The target is a universal stress protein from Planctomycetota.

Target sequence: MSVSIHRILCATDFSSPAQQALNYASTLAEKLQAELHVLHVVVEPLPLPGPKGSWILPDAVLPSLIQKAELELAAHTEAISLTTGSRPVCTVQVGYPIEQILKYAQDNEIDLIAVGSQGHTGLSRLLLGSVAEKIVRMATCPVLTVHPQSDR

Starting binder: MSLEELIEVVKSYPGYSDEVKDLFIKVLEGEIELSEEFKEYVEKLKEYIEELSEIDLSSEDGLDEFQKIQYSLYELFEDIKDMFEEYKKNQ

Backbone model:
């Protein structure tokens, strides 16, 4: 009984560790002749404390974040198309990373998820940040965690 | 920032169950005592919220910083959630 990997998902938060995860996932997709999917989740913004104690977020902020994410995702994946000869499927979603990554993987029949093992917070000393750990635990397909390399 | 504002932030995070929200609020109100590590996480949460309120959302650099801090907040909320889940297992 053989395992076939046809679709690989890489989730990215545009950080340097996420770029390393994307580079690895891109190389793997090329070697396996798999379709590469790249997903960025714009985190749904929490309201800010505003004047008179109100919690207000200007109406234009979320659309601006989505537009920036779409441009940045296109820029980060352009080089992949040039080196592999095939274009990745790029998607921007709004919401919460764990939920959106798992939903995308299910909806698109992803065979392998690649994520960076670390997030943005400086407080965790775990090998896996909370997001990566929950993806590993909850995904219904194999998960590849990519540890950041500090000087490479 | 006030205790009331912090409680509203906790209530607004959709990743928390009602049980986690109740526990977090009880800790904030002093009804339950948790570790010094937990207090450190709460202080970081307050720092991130304050940083968000100071960002110039009309600039490109401000929007970038805003989203980075929102991502860091998300991760911090999930780290805190894990601490409460561990607390529940030990009850």
């Amino acid at each position: 009984m053989s395992v076939s990997i046809h679709r690989i998902l890489c989730a990215t938060d545009f950080s340097s560790p996420a770029q390393q995860a994307l580079n690895y996932a891109s190389t793997l997709a090329e070697k396996l002749q798999a379709e590469l999917h790249v997903l960025h989740v714009v985190v749904e913004p929490l309201p800010l404390p505003g004047p008179k104690g109100s919690w207000i977020l200007p109406d234009a902020v979320l659309p601006s974040l989505i537009q920036k994410a779409e441009l940045e995702l296109a820029a980060h994946t352009e080089a992949i198309s040039l080196t592999t000869g095939s274009r990745p499927v790029c998607t921007v979603q709004v919401g919460y990373p764990i939920e959106q990554i798992l939903k995308y993987a299910q909806d698109n029949e992803i065979d392998l998820i690649a994520v960076g093992s670390q997030g943005h917070t400086g407080l965790s000393r775990l090998l896996l940040g909370s997001v990566a750990e929950k993806i590993v635990r909850m995904a219904t397909c194999p998960v590849l965690t990519v540890h950041p390399q500090s000087d490479r | 920032m006030s205790l009331e504002e912090l409680i509203e932030v906790v209530k607004s995070y959709p990743g928390y169950s009602d049980e986690v929200k109740d526990l977090f609020i009880k800790v904030l109100e002093g009804e339950i005592e948790l570790s010094e590590e937990f207090k450190e996480y709460v202080e970081k949460l307050k720092e991130y919220i304050e940083e968000l309120s100071e960002i110039d959302l009309s600039s490109e650099d401000g929007l970038d910083e805003f989203q980075k801090i929102q991502y860091s907040l998300y991760e911090l909320f999930e780290d805190i959630k894990d601490m409460f889940e561990e607390y529940k297992k030990n009850q």

All structures and outcomes here are computed, so every change in binding is a prediction rather than a measurement.

The first mutant carries P14K in a binder loop, and the modelled interface improves. Pro14 simply rested against the target's Tyr96. Lysine keeps that contact, hydrogen-bonds to Tyr96 through its backbone and forms a salt bridge with the target's Glu44. Both additions are beyond proline, which has no charge and no backbone NH, and they probably explain the gain. This becomes the working design.

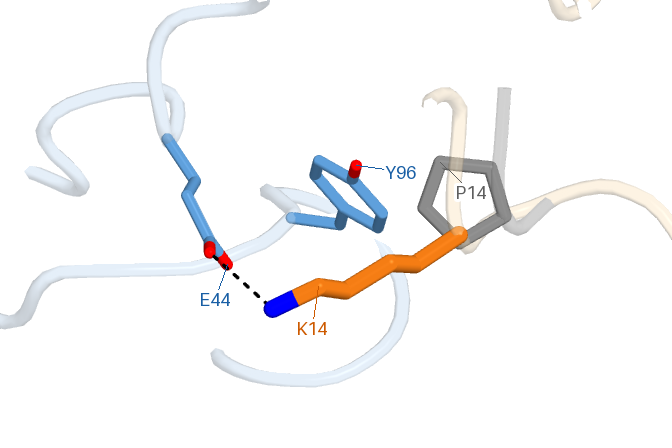
P14K beside the target's Glu44 and Tyr96, with the old side chain in gray, the new one in orange and target residues in blue. Only one of the repeated predictions is pictured each time, with dashes for its possible hydrogen bonds; some don't hold up in repeat predictions, and the text doesn't count them.

With S53A in helix 3 and E60D in helix 4, computed binding stays about level. Alanine lacks the hydroxyl of Ser53 and loses a hydrogen bond to the backbone of the target's Pro49, while the shorter aspartate gives up a salt bridge to the target's Lys68. Neither link seems essential, but the working design stays as it is.

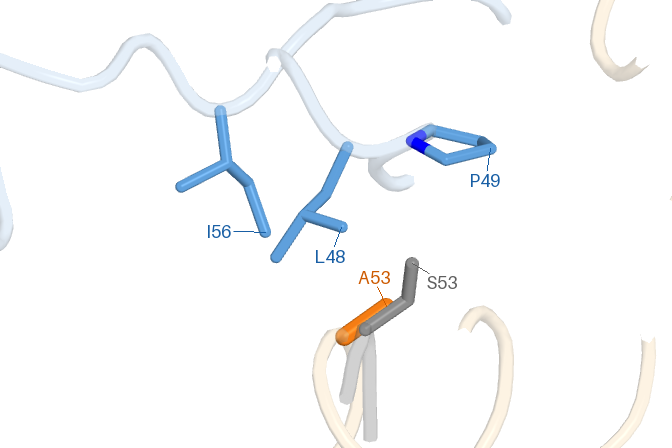
S53A with the target's Leu48, Pro49 and Ile56.

Combining K14M with L52Y in helix 3 gives a far poorer predicted binder. Methionine preserves both interactions with the target's Tyr96 but cannot pair with Glu44. Tyr52 meets the target's Leu48 as leucine did, yet the binder's Phe66 loses touch with that residue and Ser53 loses its hydrogen bond. The missing charge and the bulky ring could both contribute, and both are dropped.

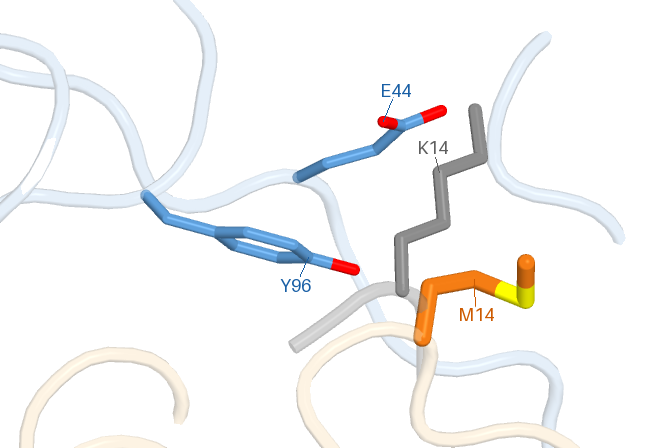
K14M near the target's Glu44 and Tyr96.

Next come Q67A and E75I, both in helix 4, and computed binding goes up. Glu75 hydrogen-bonded to the target's His120 and Thr121, but it also held a negative charge close to the target's Asp13. Isoleucine gives up those bonds and settles against the target's Ser130. Ala67 loses glutamine's contact with the target's Lys68. Relief of charge repulsion is a plausible reason for the gain, though the two mutations cannot be told apart. Both join the working design.

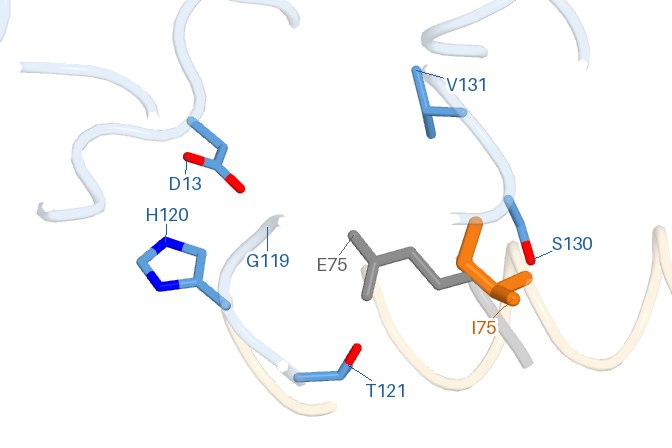
E75I among the target's Asp13, Gly119, His120, Thr121, Ser130 and Val131.

The modelled interface deteriorates with I49A in helix 3 and D82N in helix 4. Ile49 lay against the target's Pro49, whereas the small alanine touches Leu48 instead. Asp82 formed a salt bridge with the target's Lys134, which neutral asparagine reduces to a hydrogen bond. Less nonpolar surface, weaker charge pairing or both may be responsible, and the mutant is set aside.

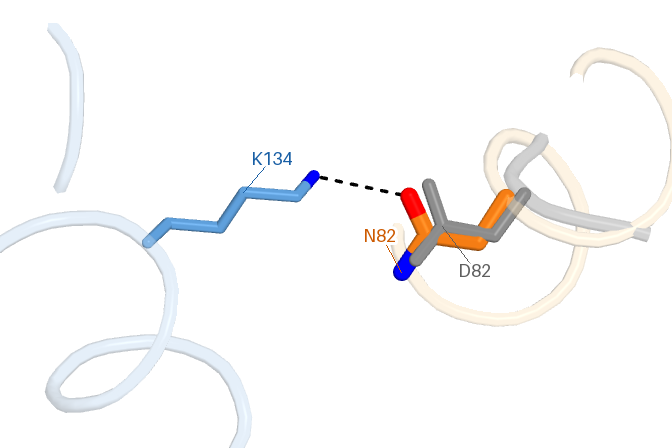
D82N and the target's Lys134.

S12E in helix 1, together with K68R in helix 4, leaves predicted binding essentially unchanged. Glutamate sits against the target's Pro47 just as serine did. The binder's Lys68 touched the target's His120, and although arginine finds no lasting partner, the binder's Tyr71 picks up that contact. Neither mutation is kept.

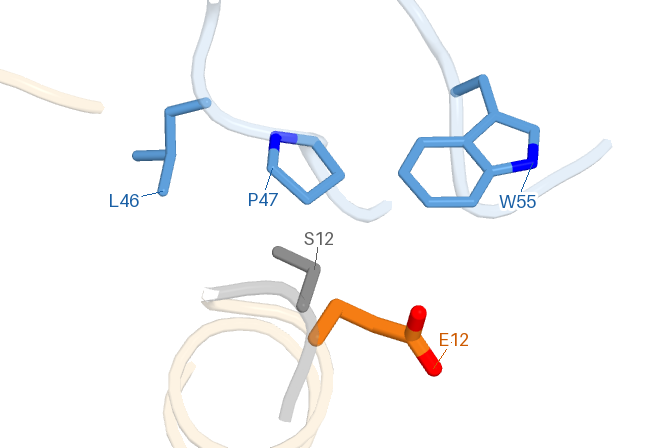
S12E beside the target's Leu46, Pro47 and Trp55.

When E8D in helix 1 is paired with K14P, computed binding goes down. Restoring proline removes the salt bridge to the target's Glu44 and the backbone hydrogen bond to Tyr96. Aspartate, one carbon shorter than Glu8, only grazes the target's Trp55. Since P14K helped on its own, its reversal likely accounts for at least part of the decline, and the working design is retained.

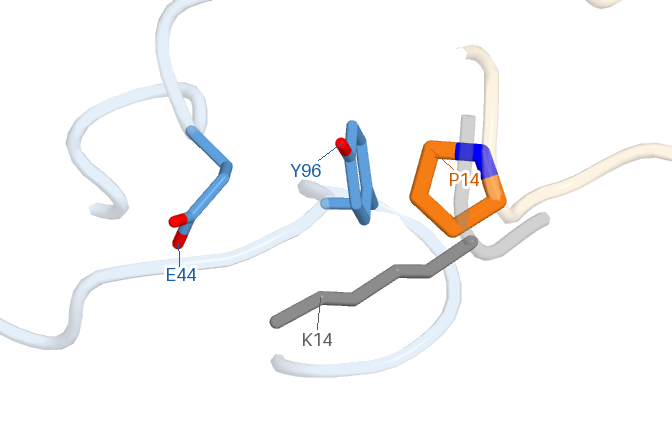
K14P with the target's Glu44 and Tyr96.

A mutant with S12N and K14P is a poorer predicted binder. Asn12 leaves the target's Pro47 and merely brushes Trp55, while Pro14 again forfeits both polar links. Proline is the common factor in this mutant and the previous one, which strengthens the case for lysine. The working design keeps Ser12 and Lys14.

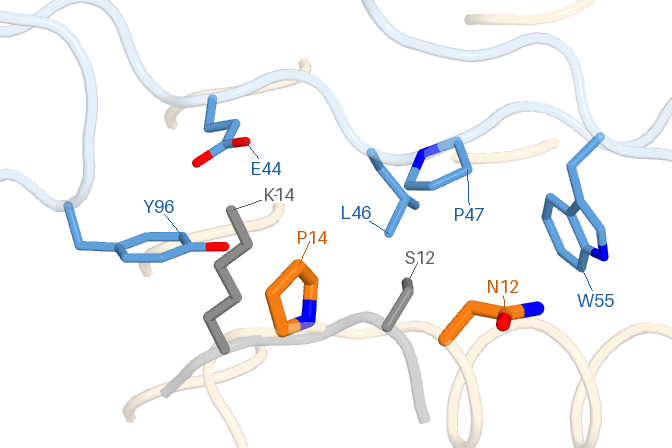
K14P and S12N with the target's Glu44, Leu46, Pro47, Trp55 and Tyr96.

E8L, along with L73T in helix 4, makes little difference to the modelled interface. Leucine lies against the target's Trp55 as glutamate did, suggesting that this contact depends more on carbon surface than on charge. Threonine, smaller and more polar than Leu73, retains only a faint contact with the target's Leu46. The pair is not carried forward.

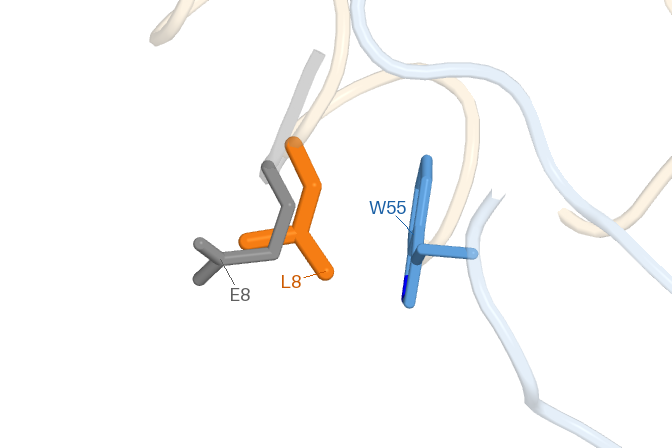
E8L next to the target's Trp55.

With Y71K alone, in helix 4, computed binding holds steady. The tyrosine ring covered the target's Val43, Pro97 and Val131. Lysine keeps only Val43 of these but adds a salt bridge to the target's Asp13, so charge pairing appears to make up for the lost packing. Tyr71 stays in the working design.

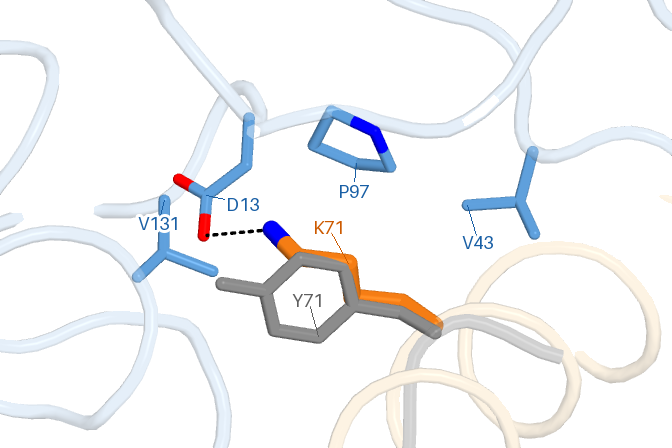
Y71K among the target's Asp13, Val43, Pro97 and Val131.

V9I in helix 1 and Y13V in the following loop make a poorer predicted binder. Ile9 still meets the target's Pro49 and Trp55 but loses Leu46. Tyr13 spanned the target's Leu46 and Tyr96, and valine is too short to engage either well. Both mutations thus uncover the same leucine, a likely cost at a hydrophobic site, and both are discarded.

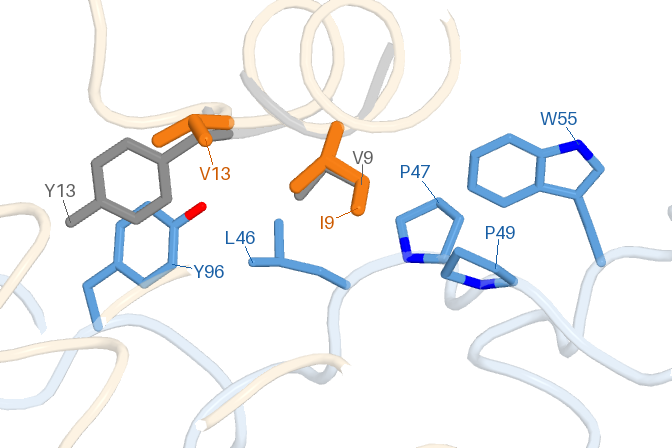
V9I and Y13V with the target's Leu46, Pro47, Pro49, Trp55 and Tyr96.

Computed binding scarcely moves with E5K in helix 1 and I49V. Lys5 keeps glutamate's contact with the target's Trp55 despite the reversed charge, but both mutated positions let go of the target's Pro49. That tolerance hints that D82N mattered in the earlier I49A mutant, although alanine is a deeper cut than valine. The working design is unchanged.

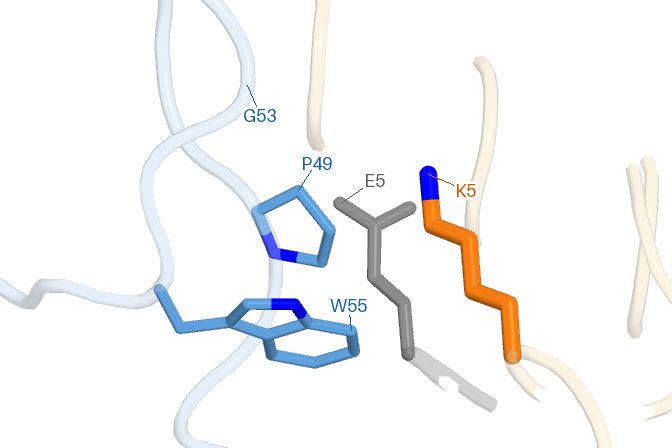
E5K near the target's Pro49, Gly53 and Trp55.

With D64H and Q70N, both in helix 4, the modelled interface improves. Asp64 formed a salt bridge with the target's Lys68 but also sat near the like-charged Glu72. Histidine touches that lysine without carrying a negative charge. At binder position 70, the shorter asparagine stays against the target's Val43 and moves its hydrogen bond from the backbone of Glu44 to that of Val43. Less repulsion or a better-placed hydrogen bond could explain the gain, and both mutations enter the working design.

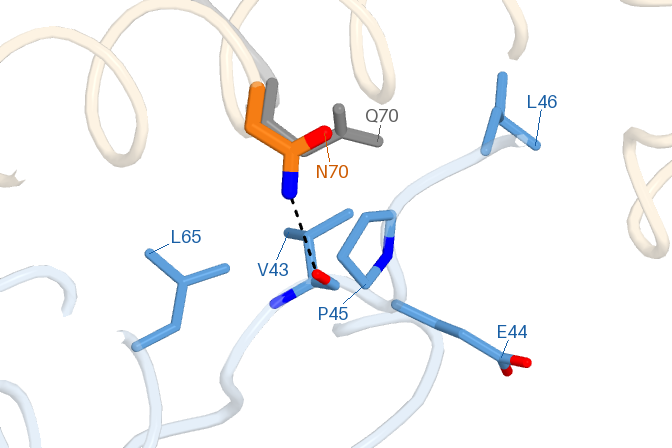
Q70N with the target's Val43, Glu44, Pro45, Leu46 and Leu65.

Computed binding goes down sharply with V9A and with F66K in helix 4. Phe66 nestled among the target's Leu48, Val61 and Leu65, a greasy patch ill suited to a charge. Lysine instead touches the target's Leu57 and hydrogen-bonds to the backbone of Ile56. Ala9 loses valine's contacts with the target's Leu46 and Trp55. The whole binder shifts, and its Glu5 and Glu8 also leave Trp55. Two hydrophobic anchors seem to have gone at once, and the mutant is rejected.

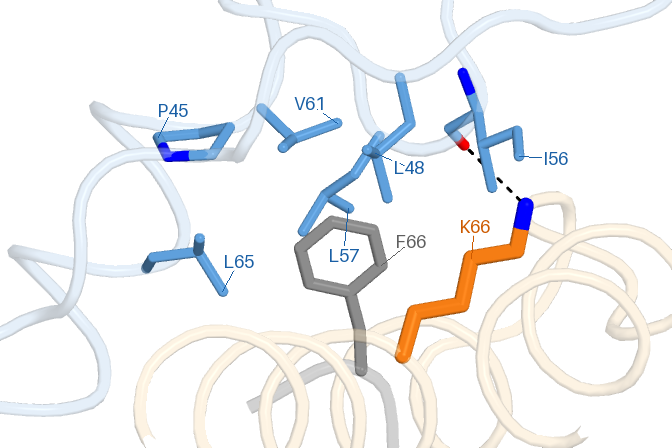
F66K among the target's Pro45, Leu48, Ile56, Leu57, Val61 and Leu65.

The modelled interface deteriorates under S53V and N70I. Val53 trades the hydrogen bond to the target's Pro49 for contact with Leu48 and Ile56. Ile70 lies against the target's Val43 and Pro45 but cannot bond to the backbone as asparagine did. Because the mutant containing S53A tolerated losing the serine's bond, the likelier causes are the lost Asn70 bond or valine's extra bulk. Neither mutation is adopted.

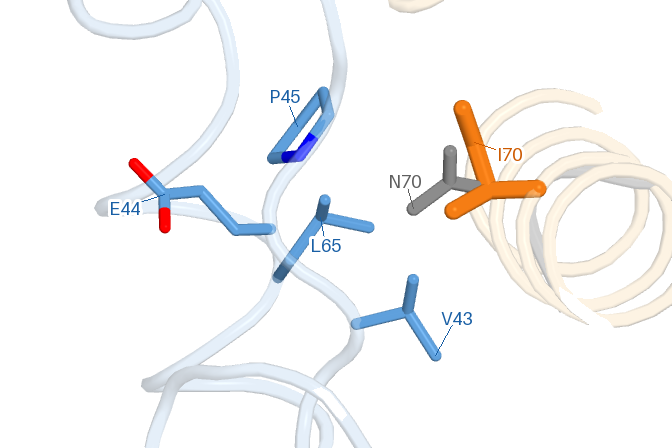
N70I beside the target's Val43, Glu44, Pro45 and Leu65.

S53M with L73F yields a poorer predicted binder. Methionine loses the serine's hydrogen bond and only skims the target's Gly50, Pro51 and Lys52. Phe73 reaches the target's Leu48, where leucine had just a light contact with Leu46. Meanwhile, the binder's Val9, Leu57 and Tyr71 lose the target's Leu46, Val61 and Pro97, respectively. The larger side chains may be nudging the surfaces out of register, so the working design stands.

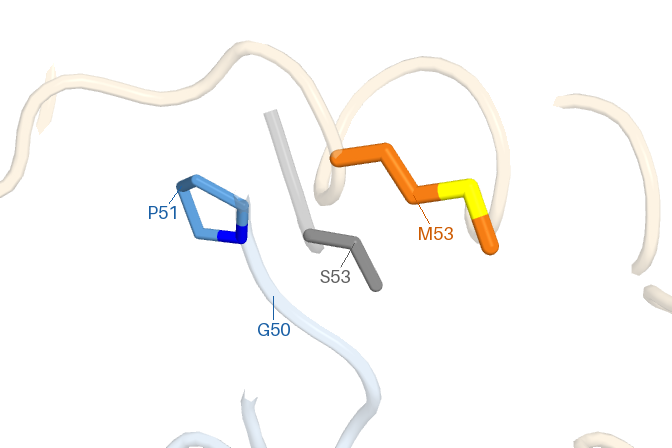
S53M near the target's Gly50 and Pro51, with the old binder laid onto the new pose.

The best design overall carries P14K, D64H, Q67A, Q70N and E75I. It is a far better predicted binder than the starting design, and its interface is modelled with confidence.

Final binder: MSLEELIEVVKSYKGYSDEVKDLFIKVLEGEIELSEEFKEYVEKLKEYIEELSEIDLSSEDGLHEFAKINYSLYILFEDIKDMFEEYKKNQ

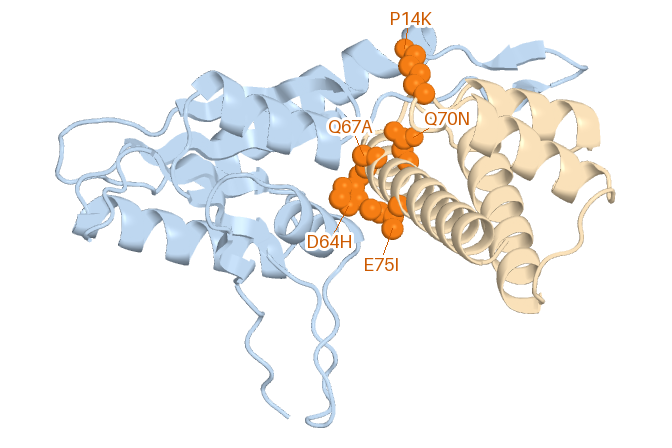
The final complex, with the target in pale blue, the binder in pale orange and side chains that differ from the start as orange spheres.

Against this target, the predictions favor a hydrophobic core of contacts with a few well-placed polar links. The binder's Phe66 covers the target's Leu48, Val61 and Leu65, while its Val9 and Tyr13 hold the target's Leu46, Trp55 and Tyr96 between them. The binder's Tyr74, never varied, lies across the target's Tyr96, Pro97 and Ile98.

The clearest single preference is lysine at binder position 14, facing the target's Glu44. Mutations made in pairs also point to a short amide at binder position 70 for the target's Val43 backbone, an acid at 82 for its Lys134, and a small residue at 53. Binder positions 5 and 8 appear more forgiving, and 71 accepts tyrosine or lysine. The predictions argue against acids at binder positions 75 and 64, near the target's Asp13 and Glu72, against shrinking or charging the hydrophobic anchors, and against extra bulk at binder positions 52 and 53.